# Shaping a nanobody against a Myroides protein

Our target is a phage integrase SAM-like domain-containing protein from Myroides, possibly just one domain of it. The site combines a strand at the start of the chain with neighboring loops and helices. Every structure and binding outcome here is a computed prediction, and none comes from an experiment.

The target sequence: MQITIPVPTYLKKYLCVKYGNIKHVSKRTSLGIYLLDLLETDFNPKEILPTTGDDAYILDLSEFYANTLGVSLNVAKINNISNYLDKIFREHLFEFILIHKERTGRELPAIREFLEYYSITENDFKYETLYRDYKRFKERNPIKKGTRKIKRP

The starting nanobody: QVQLVESGGGLVQAGGSLRLSCAVSGRTKLIQLLGWFRQAPGKEREFVATITWSDGSTLYADSVKGRFTISRDTAKNMVFLQMNSLKIEDTALYYCAVSYVLVSEELQRRLNPHYWGQGTQVTVSS

This is the structural model for those sequences.
């Protein structure tokens, strides 16, 4: 069973590097557990969250799940999967920036290193949007002075 | 978003033929399956045929097998249903539909497509 997930190009590039061109979903990973749980739930929201971008990423599931999930899969669930994958990307990026800033005192070199590794360009993901979202991430996840130890490499 | 526009419905005598067309637009990269479904007045919507977008593999309901042919033109983003040897019981509102999901043939008959057209009426008279 293959499911096509709508994603922006930056997210497709990230997922392709991280998981390959097609991601096989299984209970062996926390991602797989979450996706299978979402797909098995009788979830039909009144409001469908929008997604952006012209690209697509393929999830592959065993035929066993096709039998149990086929009637419950809807656009809202597909969009929730897309939004969840985007959260994985953003959390990874922002944590990478925070860790490297703690070591070097610099954010911009960390951003460049991360995006270059995933071949993500300015046309794929604007720095202004990235930095705005990064500030919001820091506000939601403040590092308390003197209460957290950050592992040194 | 995918948009679907059906055409080609109408009135036809039993034993006659019609060709339905479906123009597909929008996020067409998301398409795994396209299909035709139909609903007669007072009845539940039923599966008619599907085509796999990538390889052209087809599946038919038993009631239309050998009489109906689904086809696609990927360059024009079009799906067609050629209906031959039409029967009175083929009278229905015919819908074009799209799925983002590719499943086995057994499950395609029960698949709930993600986007639907407005439908085109087919009326078969004696």
């Amino acid at each position: 069973m293959q499911i096509t997930i709508p994603v922006p190009t930056y997210l497709k590039k990230y997922l392709c590097v991280k998981y390959g061109n097609i991601k096989h979903v299984s209970k062996r990973t926390s991602l797989g557990i979450y996706l299978l749980d979402l797909l098995e739930t009788d979830f039909n929201p009144k409001e469908i969250l929008p997604t952006t971008g012209d690209d697509a990423y393929i999830l592959d599931l065993s035929e066993f799940y096709a039998n149990t999930l086929g009637v419950s899969l809807n656009v809202a669930k597909i969009n929730n999967i897309s939004n969840y994958l985007d959260k994985i990307f953003r959390e990874h990026l922002f944590e990478f920036i925070l860790i490297h800033k703690e070591r070097t005192g610099r954010e911009l070199p960390a951003i460049r290193e991360f995006l270059e590794y995933y071949s993500i360009t300015e046309n794929d993901f604007k720095y202004e949007t990235l930095y705005r979202d990064y500030k919001r991430f820091k506000e939601r996840n403040p590092i308390k002075k003197g209460t957290r130890k950050i592992k040194r490499p | 978003q995918v948009q679907l526009v059906e055409s080609g419905g109408g009135l036809v005598q039993a034993g006659g033929s019609l060709r339905l067309s479906c123009a597909v637009s929008g996020r067409t990269k998301l398409i795994q399956l396209l299909g035709w479904f139909r609903q007669a007045p007072g009845k539940e919507r039923e599966f008619v045929a599907t085509i796999t977008w990538s390889d052209g593999s087809t599946l038919y309901a038993d009631s239309v097998k050998g009489r109906f042919t689904i086809s696609r033109d990927t360059a024009k983003n079009m799906v067609f249903l050629q209906m031959n040897s039409l029967k009175i019981e083929d009278t229905a509102l015919y819908y074009c539909a799209v799925s983002y999901v590719l499943v086995s043939e057994e499950l395609q008959r029960r698949l709930n497509p993600h986007y639907w057209g407005q439908g085109t009426q087919v009326t078969v008279s004696s």

We number each chain sequentially, without an antibody numbering scheme. In the binder's CDR3 loop, Tyr100 and Leu102 pair backbone to backbone with target Thr4 and Gln2, while later residues reach the helices. Its CDR1 loop meets the same strand and the loop around target Thr51. Each trial mutates the current lead, the best binder so far.

## The strand edge and its flanks

Trial 1 makes Tyr100→His + Leu111→Ser, and predicted affinity is lower. Binder Tyr100 hydrogen-bonds to target Thr4 and rests against Ile78, whereas binder Leu111 only grazes target Gly70. The variant cannot be placed reliably, so we cannot see what these more polar side chains do, or which is responsible.

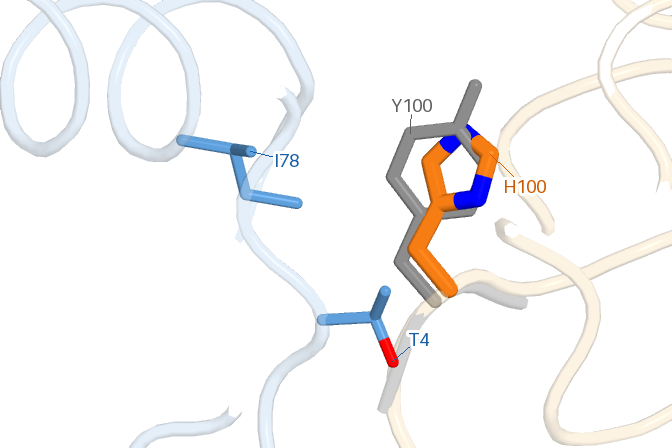
Tyr100→His beside target Thr4 and Ile78, with the old side chain in gray, the new in orange and target residues in blue. Here and below, any dashes link polar atoms that lie close in one sampled model; the text follows the consensus of the predictions, so the two can differ.

In trial 2, Arg27→Asn + Ser104→Gln + Leu111→Ala is expected to hurt. Binder Arg27 and Ser104 hydrogen-bond to target Thr51 and Glu63, respectively. Their replacements are still polar but differ in reach, which could spoil those bonds. Without a dependable model of the complex, that remains a guess.

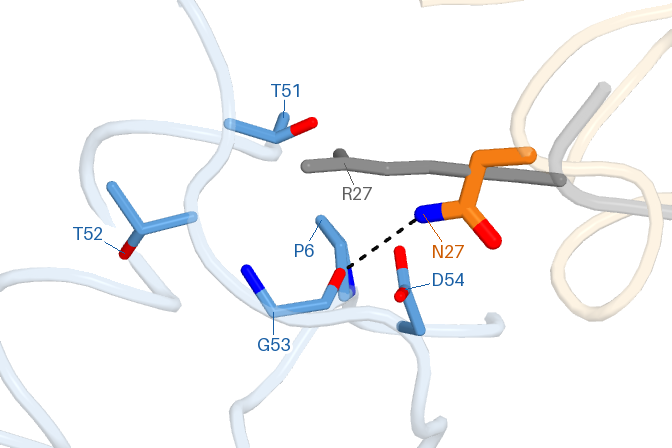
Arg27→Asn with target Pro6 and the loop from Thr51 to Asp54.

Trial 3 tries Tyr100→Trp + Leu107→Gln + His114→Asn, and the predicted effect is negative. All the original residues supply packing: Tyr100 against target Ile78, Leu107 against Ala66 and Asn67, and His114 against Asn74, Val75 and Ile78. The new arrangement is too uncertain to tell us what survives.

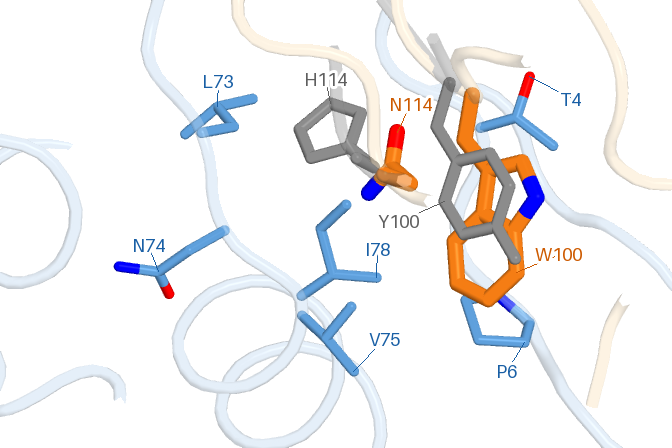
Tyr100→Trp + His114→Asn near target Thr4, Asn74, Val75 and Ile78.

## Around target Pro6 and Val75

Trial 4, Lys29→Tyr, is computed to be unfavorable. The binder's lysine lightly brushes target Thr4, Asp54, Asp55 and Ala56, and no trustworthy placement emerges with tyrosine. We might infer that a positive charge is useful beside these aspartates, even without close contact.

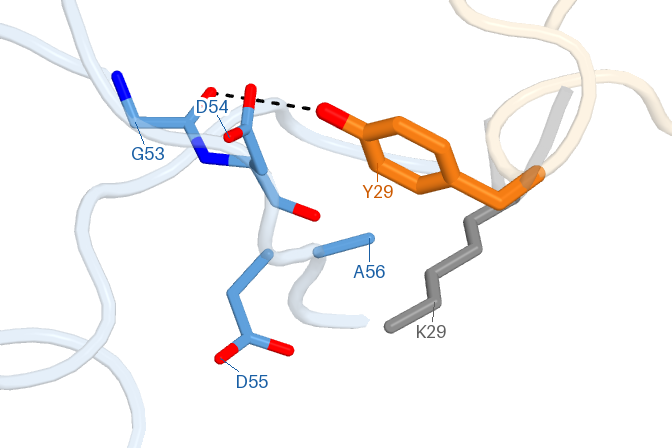
Lys29→Tyr beside target Gly53, Asp54, Asp55 and Ala56.

With Leu30→Val in trial 5, predicted affinity is higher. Valine keeps the packing against target Thr4 and Pro6 but gives up Ala56, and binder Arg27 now settles against target Pro6. Meanwhile, binder Tyr100 loses a backbone hydrogen bond to target Thr4, though the strand pairing persists, and binder Leu107 leaves target Asn67. Perhaps the shorter side chain lets CDR1 sit more comfortably. We carry Val30 forward.

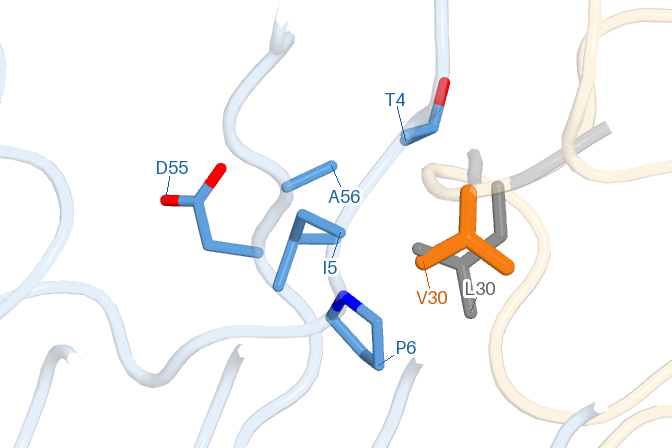
Leu30→Val near target Thr4, Pro6 and Ala56.

Trial 6 makes His114→Val, which is expected to hurt. Histidine spans target Asn74, Val75 and Ile78, but valine reaches only Ile78. In this background, the smaller side chain seems to leave too much of the patch uncovered.

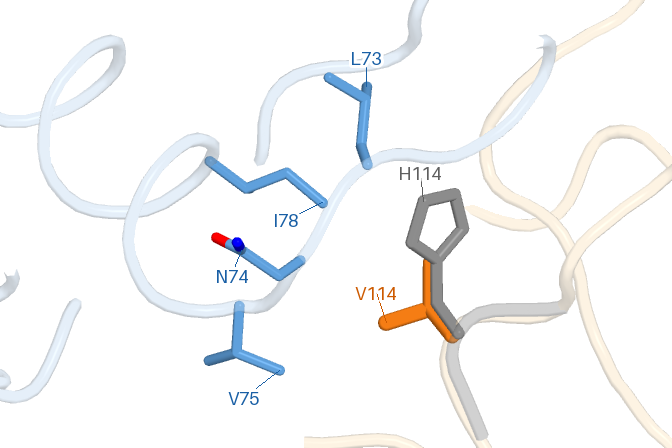
His114→Val with target Leu73, Asn74, Val75 and Ile78.

## The Thr51 loop and the start of the target chain

For trial 7, Arg27→Lys + Val103→His + Leu107→Gln, the predicted effect is strongly negative. In the current lead, Arg27 lies against target Pro6 and Thr51 and hydrogen-bonds to Thr51 and Gly53. Binder Val103 and Leu107 cover target Met1 and Ala66. Polar replacements may suit those nonpolar partners poorly, but the variant has no reliable structure in which to check.

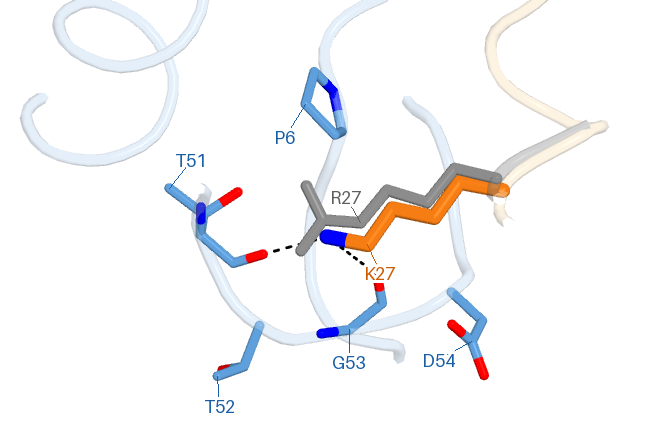
Arg27→Lys near target Pro6, Thr51 and Gly53.

Trial 8 combines Val30→Leu + Leu102→Phe + Ser104→Asn, and predicted affinity is lower. Binder Leu30 regains target Ala56, while binder Arg27 loses target Pro6, reversing what we see in trial 5. Phenylalanine preserves the backbone bond to target Gln2, and asparagine, like serine in the current lead, only skims target Glu63. The reversion is a plausible contributor, though it is not isolated here.

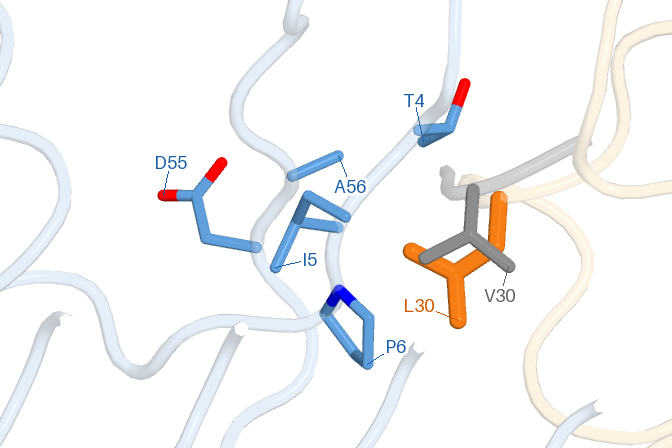
Val30→Leu beside target Thr4, Pro6 and Ala56.

In trial 9, Arg27→Gln + Val103→Ala + His114→Val is computed to be highly favorable. Binder Gln27 gives up arginine's packing but retains hydrogen bonds to the backbone of target Thr51 and Gly53. Alanine still meets target Met1, and valine now covers target Leu73, Val75 and Ile78. Elsewhere, binder Ser104 gains hydrogen bonds to target Glu63, and binder Leu107 reaches target Met1.

Notice that His114→Val alone is unfavorable in trial 6. One reading is that its companions let CDR3 settle differently, giving valine a better fit. The credit belongs to the combination, and all three mutations enter the current lead.

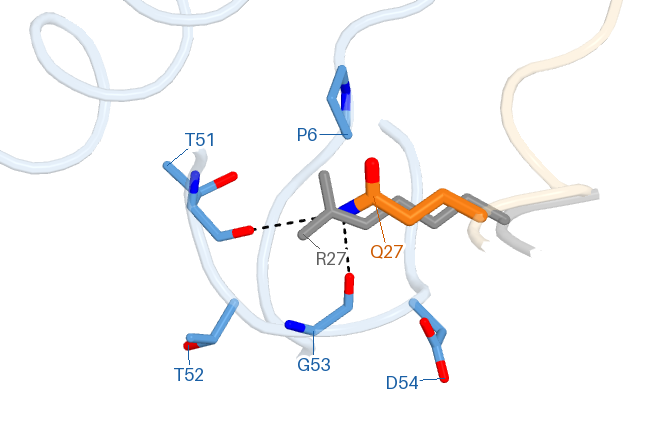
Arg27→Gln with target Pro6 and the loop from Thr51 to Asp54.

Trial 10 introduces Val30→Tyr + Val101→Ser, and predicted affinity is much lower. Tyrosine adds packing against target Ala56 and a bond to the Asp55 backbone. Binder Lys29 and Leu107 also gain contacts, with target Asp54 and Asn67. But binder Gln27 loses its bonds to the target backbone at Thr51 and Gly53, and serine keeps target Met1 while losing Ile3. The added contacts apparently cannot make up for those given away.

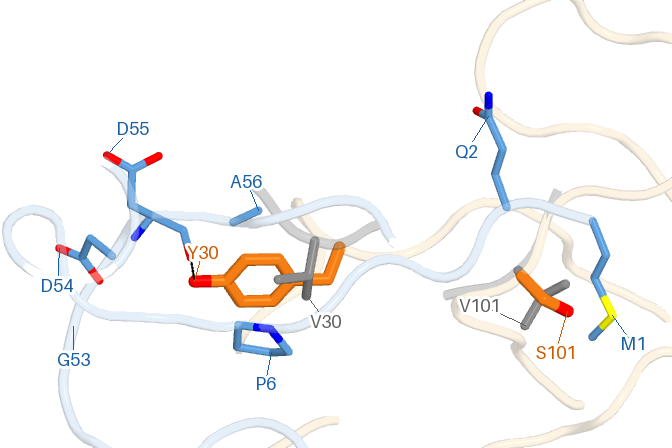
Val30→Tyr + Val101→Ser near target Met1, Pro6, Asp55 and Ala56.

## The backbone pairing at target Thr4

Trial 11 tests Tyr100→Trp alone, and the predicted effect is negative. Both residues pair with the backbone of target Thr4 and lean on Ile78. The contacts do not explain the difference, although the larger ring may be harder to accommodate.

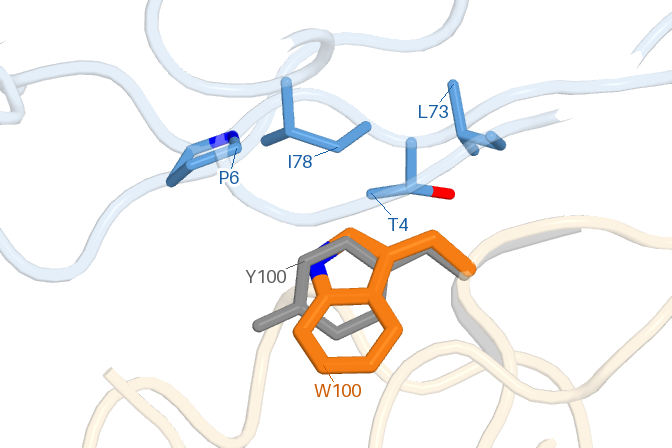
Tyr100→Trp with target Thr4, Pro6, Leu73 and Ile78.

Tyr100→Arg + Arg110→Tyr, our trial 12, is expected to hurt badly. It puts a charge where tyrosine meets the target's nonpolar Ile78, and removes the arginine that hydrogen-bonds to target Asn67. Either could be costly, and the modelling yields no convincing complex to help us choose.

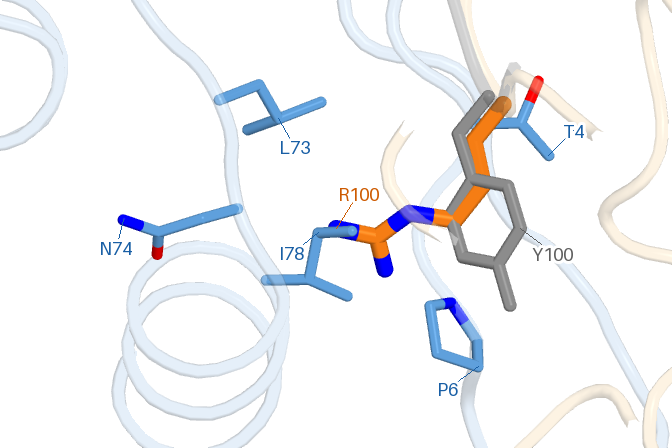
Tyr100→Arg, with the variant laid onto the earlier design's pose, near target Thr4, Leu73 and Ile78.

Trial 13 makes Tyr100→Pro + Leu111→Val, and the predicted effect is positive. Proline gives up target Ile78 but keeps the pairing with Thr4, adding packing and a further backbone hydrogen bond there. Valine, like leucine, scarcely reaches target Val71. Binder Gln27 gains target Pro6 and binder Val114 gains target Asn74, while binder Val30 lets go of Thr4.

Proline has no backbone NH to donate, but its carbonyl still accepts hydrogen bonds, and its ring may hold the loop in a suitable shape. That is an inference from a paired change, and we carry both mutations forward.

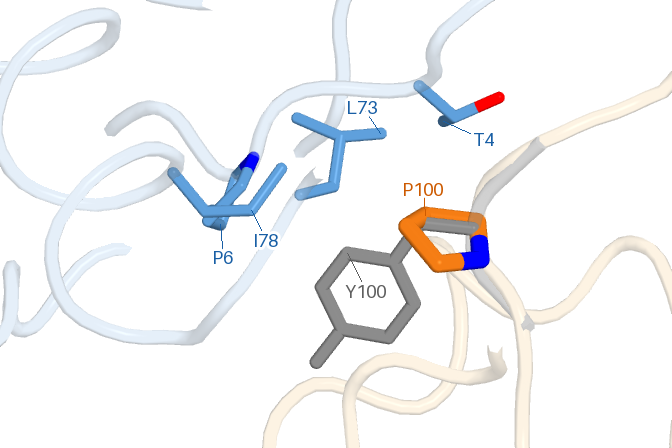
Tyr100→Pro beside target Thr4, Pro6, Leu73 and Ile78.

## The helical surfaces

In trial 14, Ser104→Leu + Leu107→Phe + Tyr115→Ser is computed to be very unfavorable. Binder Ser104's bonds to target Glu63 disappear, as does binder Leu107's packing against target Met1, Glu63 and Ala66. Neither replacement finds a lasting partner. Binder Ser115 only brushes target Val75, where tyrosine packs. Binder Arg110 also loses target Asn67, and binder Val114 loses target Val75. Although binder Val101 gains target Leu73, the pattern suggests that CDR3 lifts away from the helices.

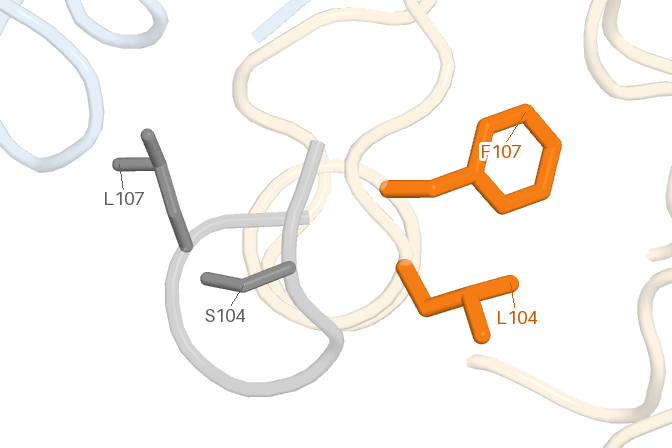
Leu107→Phe + Ser104→Leu, with the old binder laid onto the new pose and no target residue within drawing range.

With Gln32→Leu + Ala103→Phe + Val114→Leu in trial 15, predicted affinity is far lower. Binder Leu32 trades a hydrogen bond to target Thr4 for packing along Gln2, Ile3 and Thr4. Phenylalanine keeps target Met1 and adds Gly70, while binder Leu114 retains target Asn74 but loses Leu73 and Val75. Binder Val101 picks up Leu73, yet binder Pro100 and Leu107 stop packing against target Thr4 and Met1. Extra hydrophobic bulk may be displacing well-fitted neighbors.

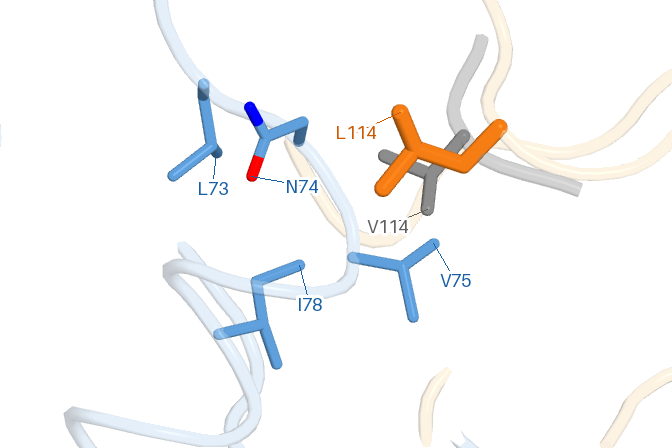
Val114→Leu with target Leu73, Asn74, Val75 and Ile78.

Trial 16, Leu107→Val, leaves predicted affinity essentially unchanged. Valine keeps target Glu63 and Ala66 but no longer reaches Met1, suggesting that this particular contact is dispensable. The current lead retains Leu107.

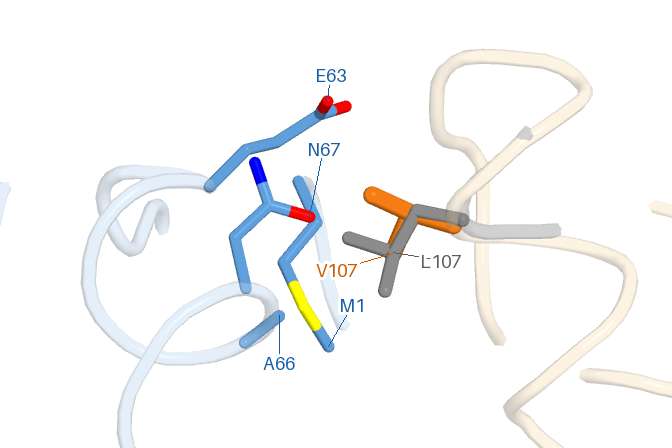
Leu107→Val near target Met1, Glu63, Ala66 and Asn67.

## Along the strand toward the Thr51 loop

Trial 17 tries Gln32→His + Leu102→Met + Val111→Phe, which is expected to hurt. Histidine and methionine preserve the hydrogen bonds to target Thr4 and Gln2 and add packing on that strand, as does binder Val30. Phenylalanine makes no consistent contact. However, binder Pro100 and Ala103 lose packing against target Thr4 and Met1, and binder Ser104 loses its backbone bond to target Glu63. The local gains seem to come at the expense of CDR3's overall fit.

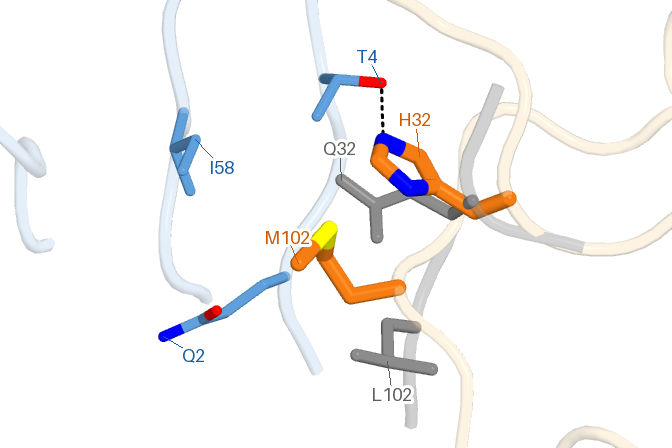
Leu102→Met + Gln32→His beside target Gln2, Thr4 and Ile58.

For trial 18, Gln27→Arg + Val30→Leu + Val114→Asn, the predicted effect is strongly negative. Arginine keeps glutamine's contacts and adds packing against target Thr51, while leucine adds target Thr4. Asparagine, though, makes only glancing contact where valine covers target Leu73, Asn74 and Val75. A polar amide probably suits that largely nonpolar patch poorly, and trial 5 suggests that binder Leu30 may contribute too.

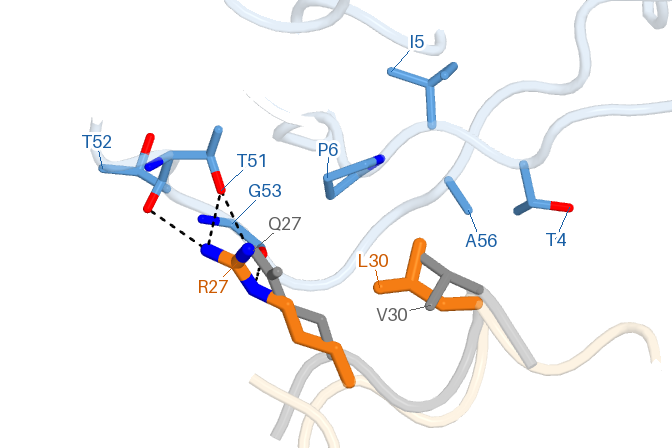
Gln27→Arg + Val30→Leu near target Thr4, Pro6, Thr51 and Gly53.

## The whole interface

The best design is the one from trial 13, with far higher predicted affinity than the start and a confidently modelled interface. It carries Arg27→Gln + Leu30→Val + Tyr100→Pro + Val103→Ala + Leu111→Val + His114→Val.

Its sequence: QVQLVESGGGLVQAGGSLRLSCAVSGQTKVIQLLGWFRQAPGKEREFVATITWSDGSTLYADSVKGRFTISRDTAKNMVFLQMNSLKIEDTALYYCAVSPVLASEELQRRVNPVYWGQGTQVTVSS

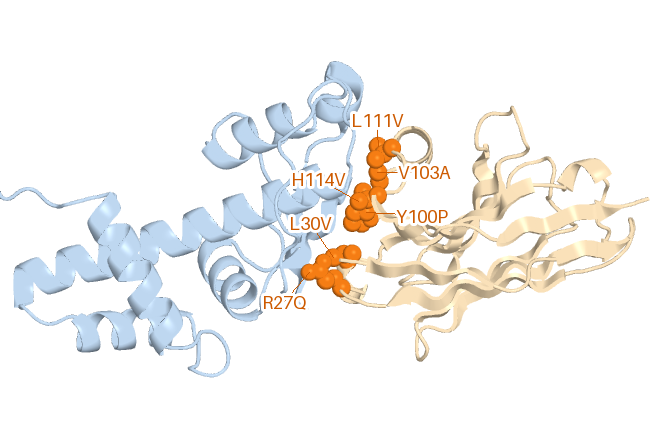
The whole final complex, with the target in pale blue, the binder in pale orange and side chains that differ from the start as orange spheres.

So what does this target want? The predictions favor a compact CDR3 paired with its first strand: binder Pro100 and Leu102 bond to the backbone of target Thr4 and Gln2, while small, nonpolar Val101 and Ala103 cover target Met1. Along the helices, they favor the binder's small, polar Ser104 at target Glu63, leucine or valine at binder position 107 against target Ala66, and binder Arg110 bonding to target Asn67. Binder Val114 and Tyr115 cover the patch around target Val75, although valine there is favored only alongside other mutations.

In CDR1, the favored arrangement has Gln27 bonding to the backbone of the target's Thr51 loop, a short Val30 against target Pro6, and polar Gln32 at target Thr4. Binder Lys29 supplies a positive charge, forming a salt bridge with target Asp55 in the final model.

The predictions argue against tyrosine at binder position 29 and tryptophan at 100. More tentatively, since these mutations come in combinations, they discourage bulk at 30, 103 and 104, serine at 101 and asparagine at 114. Above all, they favor side chains that let their neighbors stay seated over larger ones that merely touch more of the target.